An antibody Fv against a bacterial aspartyl protease

Let us begin with a proline. It sits in a loop of our target, a bacterial aspartyl protease, where its rigid ring offers a small nonpolar surface between an aspartate and a serine. The rest of the site spreads over strands and a helical stretch.

Here is the target sequence: MGITNATLKMKNPVDPSRIFEGIFLVDTGAQYSVLPRRVWEQLGLKPQRTQKFSLADGTVIERPIGSAFVEFKDVESATQVVLGEEGDSAILGVVTLETFGLVMNPFTRELLPAHLML

And here is our starting binder, an antibody Fv: VH: QVQLVQSGAEVKKPGASVKVSCKASGYTFTDYYIHWVRQAPGQGLEWMGYIYPGKGLTKYNEKFRGKATMTSDTSASTAYMELSSLRSDDTAVYYCARTDEATVVPAYWGQGTTVTVSS VL: DIVMTQSPSTLSASVGDRVTITCKASQDINIFLAWYQQKPGKAPKLLISDATTLQSGVPSRFSGSGSGTEFTLTISSLQPDDFATYFCQQYKSSPYTFGQGTKLEIK

Folding the sequences together gives this model.
């Protein structure tokens, strides 16, 4: 099975000197992008609310949600992110993909502009 | 107390330039974005852009690129917006506003500067 | 550019009324919407950020709801101080466009 990654920048929405550029695992099953603890602490992001999530085994967890700027191919937009725990992976979720008008091609597993998909 | 105090009203002829100032106090000037927003008489609000004074980083509404130039003087804790090649439809109130602490939203507004362009 | 369309353009109401102002975005803006109040000759005042978050010092009769493309500002019981013009603004992506405004008038 192919793993799709994307390199992008996450920024503090009120402090442009706080940036994380790195590789994110694309997960079309995740609504929100996820930042591991070290990443969102480096960015200085603050929790704005909590969200309940159901795991595959039916367990319900709560995670803080914050806001960040995301930059990809010179386009910048706001997105909501899960302020994850130390063991979480950096995840690029559907909300952030849709911000850039991107979809994953189900055959090639590549990110493409949505208007190019048939 | 976050406070933004703008320069006084200006009356200009078409083709002239104007530079509006926005002096900040009550916070660390270099730590927050300053937005510029205009409002023509009897009209709504129009976002012109922002500047982050600590880095000189700017973002413009493309409608105003070439018309407006945003700068700052960090030693004077003052943001500036210069409008060039003034036309009668540049007549408006021009506001500066600092962001909120948590979002990029314009939250702390100056009193506005009226710019009138007439022959 | 993301176009923000407010409705109604003008609203007449009486003190004590519940009023609702709607803002529609031409694209999905998630929660990144703010509401402002502006009185004649004054700068706008931020009321609500992130669609629903009431700013400090704003009366609790003001509330915001919605996400995506449709948003609502509600004033649960109008007071005399609430007659003003209201604007929404999206800050999902630049340019950070405003709606055209809704003027709330005394009936």
């Amino acid at each position: 099975m192919g793993i799709t990654n994307a390199t992008l920048k996450m920024k503090n929405p009120v402090d442009p000197s706080r940036i994380f550029e790195g590789i994110f695992l694309v997960d079309t099953g995740a609504q929100y992008s996820v930042l591991p603890r070290r990443v969102w602490e480096q960015l200085g992001l603050k929790p704005q609310r909590t969200q309940k999530f159901s795991l595959a085994d039916g367990t319900v967890i709560e995670r803080p949600i914050g806001s960040a700027f995301v930059e990809f191919k010179d386009v910048e937009s706001a997105t909501q992110v899960v302020l994850g725990e130390e063991g979480d992976s950096a995840i690029l979720g559907v909300v952030t993909l849709e911000t850039f008008g991107l979809v994953m091609n189900p055959f090639t597993r590549e990110l493409l502009p949505a208007h190019l998909m048939l | 107390q976050v406070q933004l105090v703008q320069s006084g009203a200006e009356v200009k002829k078409p083709g002239a330039s104007v530079k509006v100032s926005c002096k900040a106090s009550g916070y660390t000037f270099t730590d927050y974005y300053i937005h510029w927003v205009r409002q023509a008489p009897g009209q709504g609000l129009e976002w012109m852009g922002y500047i982050y004074p600590g880095k000189g980083l700017t973002k413009y509404n493309e409608k105003f690129r070439g018309k407006a130039t945003m700068t700052s003087d960090t030693s004077a804790s003052t943001a500036y917006m210069e409008l060039s090649s003034l036309r009668s439809d540049d007549t408006a109130v021009y506001y500066c506003a600092r962001t909120d602490e948590a979002t990029v939203v314009p939250a702390y507004w100056g009193q506005g500067t009226t710019v009138t362009v007439s022959s | 550019d993301i176009v923000m369309t407010q409705s109604p353009s003008t609203l007449s109401a009486s003190v004590g009324d519940r009023v609702t102002i709607t803002c529609k975005a031409s694209q999905d803006i998630n929660i990144f919407l703010a509401w402002y109040q502006q009185k004649p000759g004054k700068a706008p005042k931020l009321l609500i950020s992130d669609a629903t978050t009431l700013q400090s010092g704003v009366p609790s009769r003001f509330s915001g709801s919605g996400s995506g493309t449709e948003f609502t500002l509600t004033i649960s019981s109008l007071q005399p101080d609430d007659f003003a013009t209201y604007f929404c603004q999206q800050y999902k992506s630049s340019p950070y466009t405003f709606g055209q405004g809704t003027k709330l008038e005394i009936k």

Every structure we discuss is a model, and computation, not measurement, decides whether a change helps binding, hurts it or leaves it alone. Numbering runs sequentially along each chain and follows no antibody scheme. We compare each variant with the reference, the best design so far.

We start with light-chain Y96T, in CDR-L3. The interaction made by this variant is predicted to lose a great deal of strength against the reference. The tyrosine only grazes target F69, yet with threonine the binder cannot be placed reliably. So faint a contact does not explain the loss; perhaps the ring supports the surrounding loops.

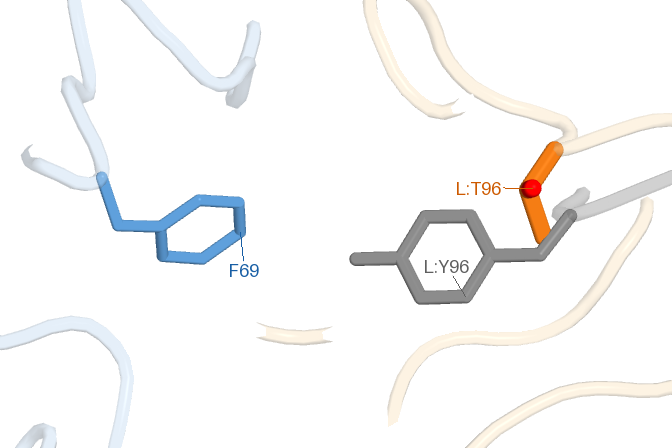
Light-chain Y96T near target F69, with the old side chain in gray, the new one in orange and the target in blue. These views use one predicted model apiece and draw its polar contacts as dashes; the text follows the consensus of the predictions, so the two can differ.

Now take heavy-chain E101Y, in CDR-H3. Put simply, it makes the modelled binder stick far less tightly. The glutamate just brushes target V14, and the tyrosine variant yields no trustworthy complex. The loop may need the charge or lack room for a ring, but the contacts cannot tell us.

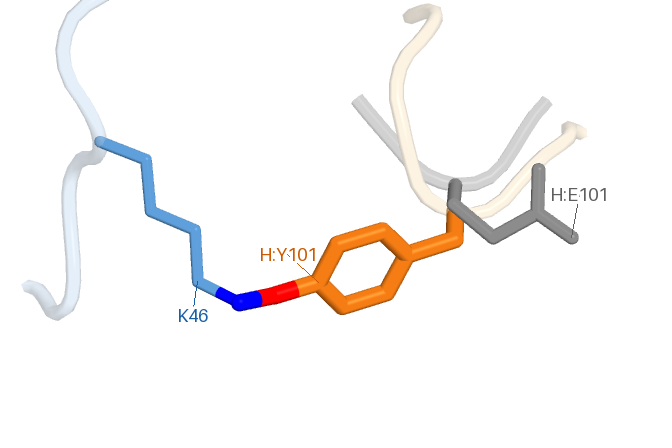
Heavy-chain E101Y, shown with target K46.

Were the binder to take on light-chain N30D, in CDR-L1, the expected result would be an improvement in binding. The asparagine hardly reaches target Q80 and V95, whereas aspartate settles against Q80 and forms a hydrogen bond with it. A carboxylate is a good acceptor for a glutamine amide, which plausibly explains a gain with almost no change in size. We carry N30D forward.

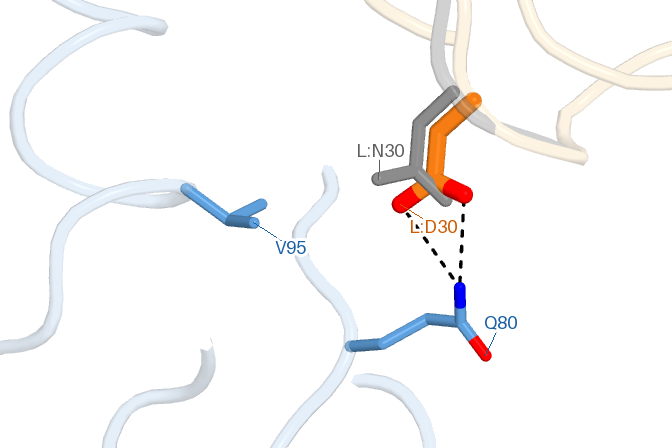
Light-chain N30D, shown with target Q80 and V95.

Next comes heavy-chain Y52I + light-chain K92N, in CDR-H2 and CDR-L3. It would seem that this pair leaves predicted affinity much lower. In the reference, the tyrosine hydrogen-bonds to target D15 and rests on P16, our proline. The lysine makes hydrogen bonds with target S77, A78 and T99, some through its backbone. The variant has no dependable placement, and we cannot divide the blame between its changes.

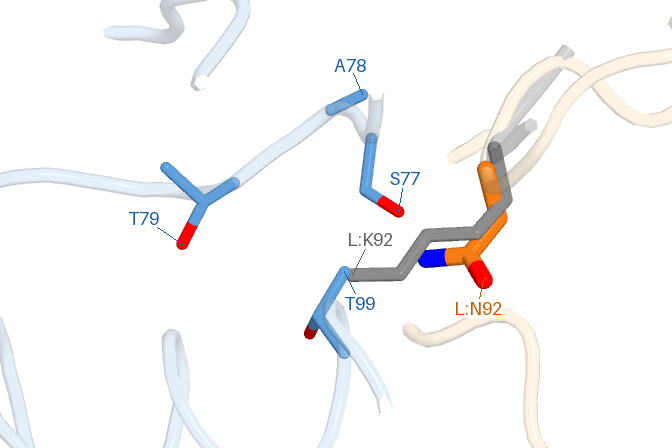
Light-chain K92N, shown with target S77, A78, T79 and T99.

With light-chain F32M, in CDR-L1, the computed interaction loses much of its strength against the reference. The phenylalanine lies across target S67, A78, T79 and Q80; methionine keeps only A78. Light-chain D30 and I31 also stop pressing against Q80, and light-chain K92 loses its hydrogen bond to target T99. New heavy-chain contacts with target P13, E71 and E76 do not compensate. Probably a flat, rigid ring seats the binder on these strands in a way a flexible chain cannot.

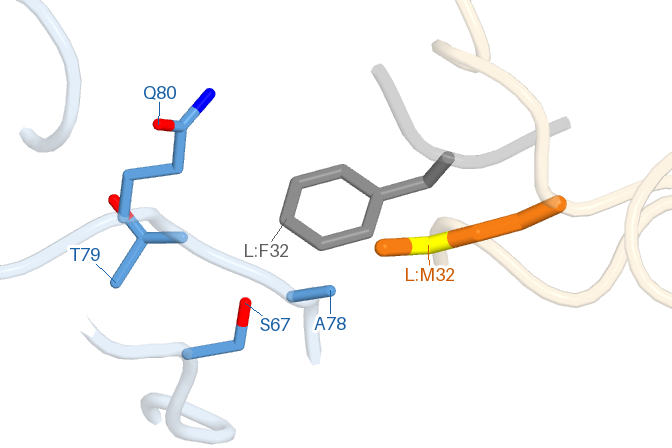
Light-chain F32M, shown with target S67, A78, T79 and Q80.

Back in CDR-H3, heavy-chain T103Y is predicted, put simply, to make the binder stick less tightly. Threonine skims target V14, and tyrosine merely skims V14 and Q48. The added bulk buys no firm contact, though that alone does not explain the decline.

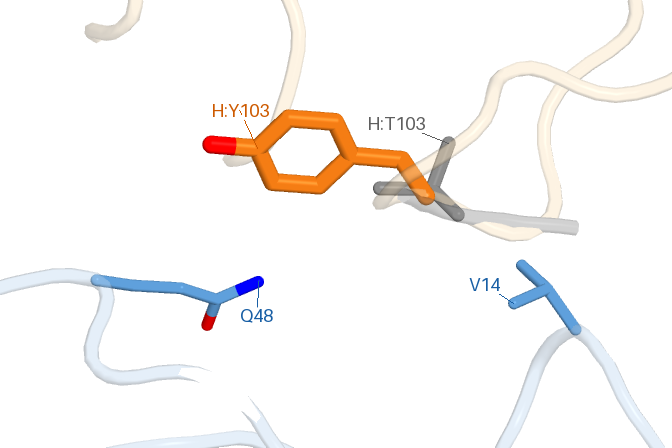
Heavy-chain T103Y, shown with target V14 and Q48.

Were the binder to take on light-chain F32M + Y96W, the result would be a large loss of predicted binding. The reference has its phenylalanine spread over the target strands and its tyrosine at the edge of target F69; the variant finds no convincing position. F32M already does badly alone, so we learn only that tryptophan fails to rescue it.

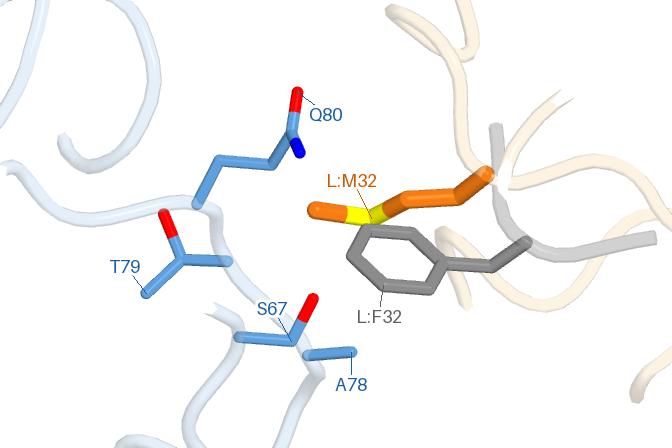
Light-chain F32M in the paired variant, shown with target S67, A78, T79 and Q80.

It would seem that light-chain I31G, in CDR-L1, leaves computed affinity far lower. Isoleucine leans on target Q80, while glycine holds no steady contact, and neighbouring light-chain D30 loses its hydrogen bond to Q80. The heavy chain gains the same contacts we saw with F32M, which suggests that the binder shifts when CDR-L1 lets go. Glycine may also loosen the loop itself.

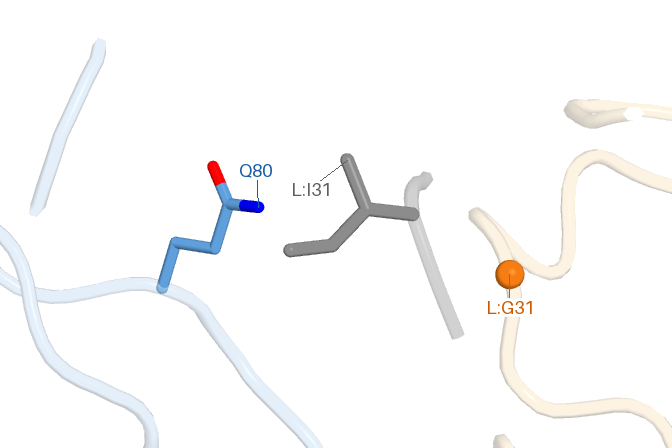
Light-chain I31G, shown with target Q80.

Consider light-chain K92V + S93Q, both in CDR-L3. This variant's modelled interaction gains strength over the reference. Valine keeps the backbone-to-backbone hydrogen bond with target A78, gives up the lysine's other hydrogen bonds, and nestles against A78 and T99. Glutamine retains the serine's contact with target S77 and adds a hydrogen bond to the backbone of T99. A compact nonpolar group may suit the methyl groups of alanine and threonine, and glutamine reaches farther than serine, but neither change is tested alone. Both join N30D in the reference.

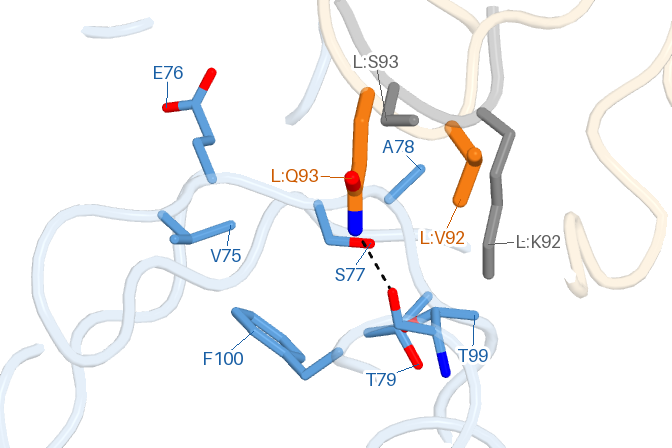
Light-chain K92V + S93Q, shown with target V75, E76, S77, A78, T79, T99 and F100.

Now we have heavy-chain Y33F + light-chain V92H, in CDR-H1 and CDR-L3. In plain terms, the binder is expected to stick much less tightly. The tyrosine lies against target V14 and P16, and the valine against A78 and T99; after the changes, no reliable arrangement emerges. The missing hydroxyl, the bulkier and more polar histidine, or both could be responsible.

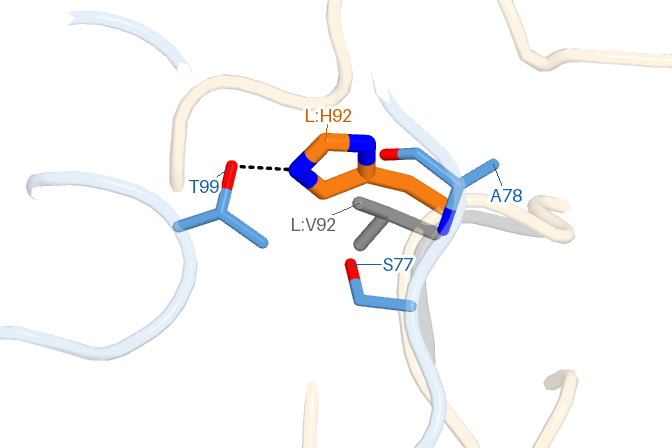
Light-chain V92H, shown with target S77, A78 and T99.

Were the binder to adopt light-chain Y96M, the predicted result would be a large loss of binding. The tyrosine's glancing contact with target F69 disappears, and heavy-chain Y52 no longer rests against target D15. Threonine and methionine have now each fared badly here. This position typically lies where the two antibody domains meet, so the tyrosine may help hold the binding surface in shape.

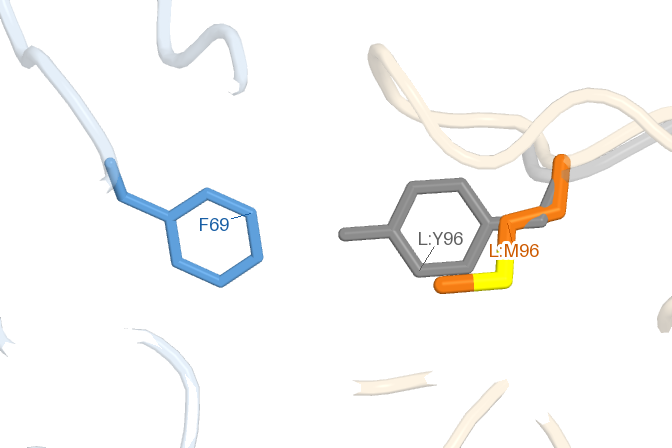
Light-chain Y96M, shown with target F69.

It would seem that light-chain D28K, in CDR-L1, leaves predicted affinity higher. The aspartate sits close to target E98, negative beside negative. Lysine lies along E98 and forms a salt bridge with it, while light-chain D30 gains contact with target V95. The likely explanation is that repulsion has become attraction. D28K enters the reference.

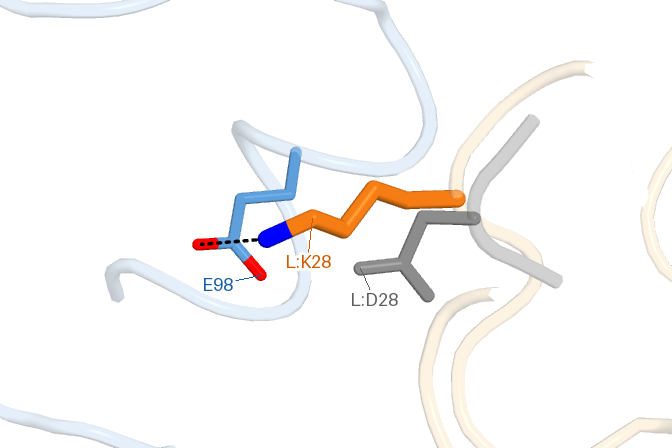
Light-chain D28K, shown with target E98.

The interaction made by the light-chain I31S variant is computed to lose strength against that reference. Where isoleucine fits against target Q80, serine scarcely reaches it, and a contact gained between light-chain F32 and target S67 does not make up the difference. Together with glycine, this suggests that the position needs nonpolar bulk.

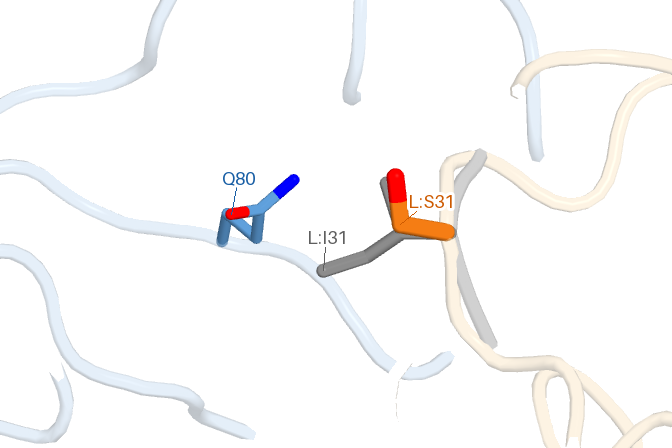
Light-chain I31S, shown with target Q80.

Put simply, heavy-chain V104I, in CDR-H3, makes the modelled binder stick about as tightly as before. Both side chains sit against target F69, although heavy-chain Y52 loses its close fit with target D15. The extra carbon appears to be tolerated without benefit, and the reference keeps valine.

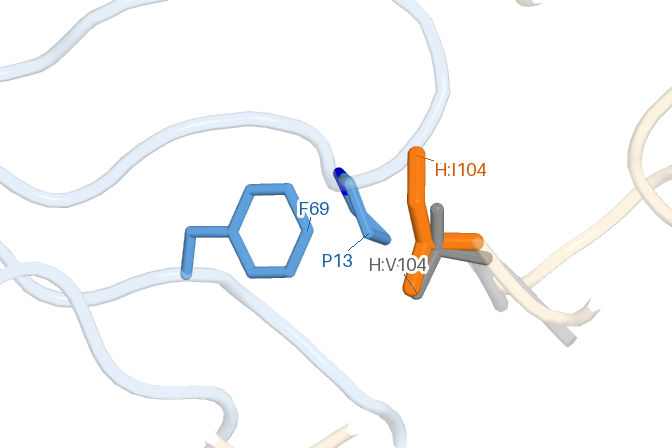
Heavy-chain V104I, shown with target P13 and F69.

Our best design, then, carries light-chain D28K + N30D + K92V + S93Q, with the heavy chain unchanged. It is predicted to bind far better than the starting design, and its interface is modelled with confidence.

Here is its sequence: VH: QVQLVQSGAEVKKPGASVKVSCKASGYTFTDYYIHWVRQAPGQGLEWMGYIYPGKGLTKYNEKFRGKATMTSDTSASTAYMELSSLRSDDTAVYYCARTDEATVVPAYWGQGTTVTVSS VL: DIVMTQSPSTLSASVGDRVTITCKASQKIDIFLAWYQQKPGKAPKLLISDATTLQSGVPSRFSGSGSGTEFTLTISSLQPDDFATYFCQQYVQSPYTFGQGTKLEIK

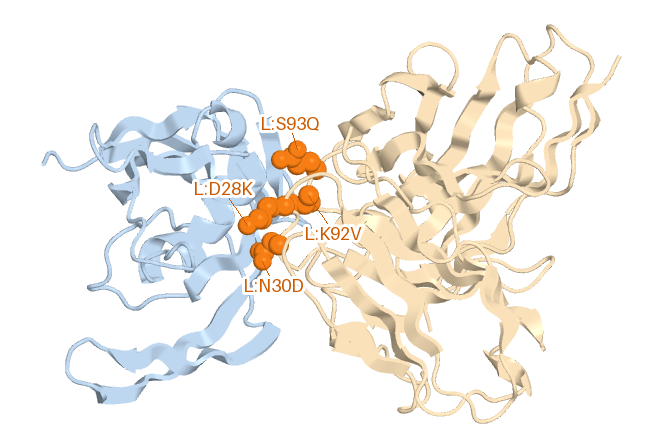
The whole final complex, with the target in pale blue, the binder in pale orange and the side chains that differ from the start as orange spheres.

So what does this target want? In CDR-L1, the predictions favor a positive charge at light-chain position 28 facing target E98, a carboxylate at 30 and a substantial nonpolar side chain at 31 for target Q80, and an aromatic ring at 32 across target A78 to Q80. In CDR-L3, they favor light-chain V92 and Q93 as a pair, keeping the backbone hydrogen bond to target A78 while engaging S77 and T99.

On the other side of the interface, the favored design keeps heavy-chain Y33, Y52 and L57 around the target's proline loop, and heavy-chain K59 paired with target E76, though none is tested alone. Either valine or isoleucine at heavy-chain position 104 serves target F69. The predictions argue against shrinking light-chain I31, trading light-chain F32 for a flexible chain, or putting tyrosine at heavy-chain position 101 or 103. They also favor keeping light-chain Y96, a reminder that a residue can hardly meet the target and still be costly to replace.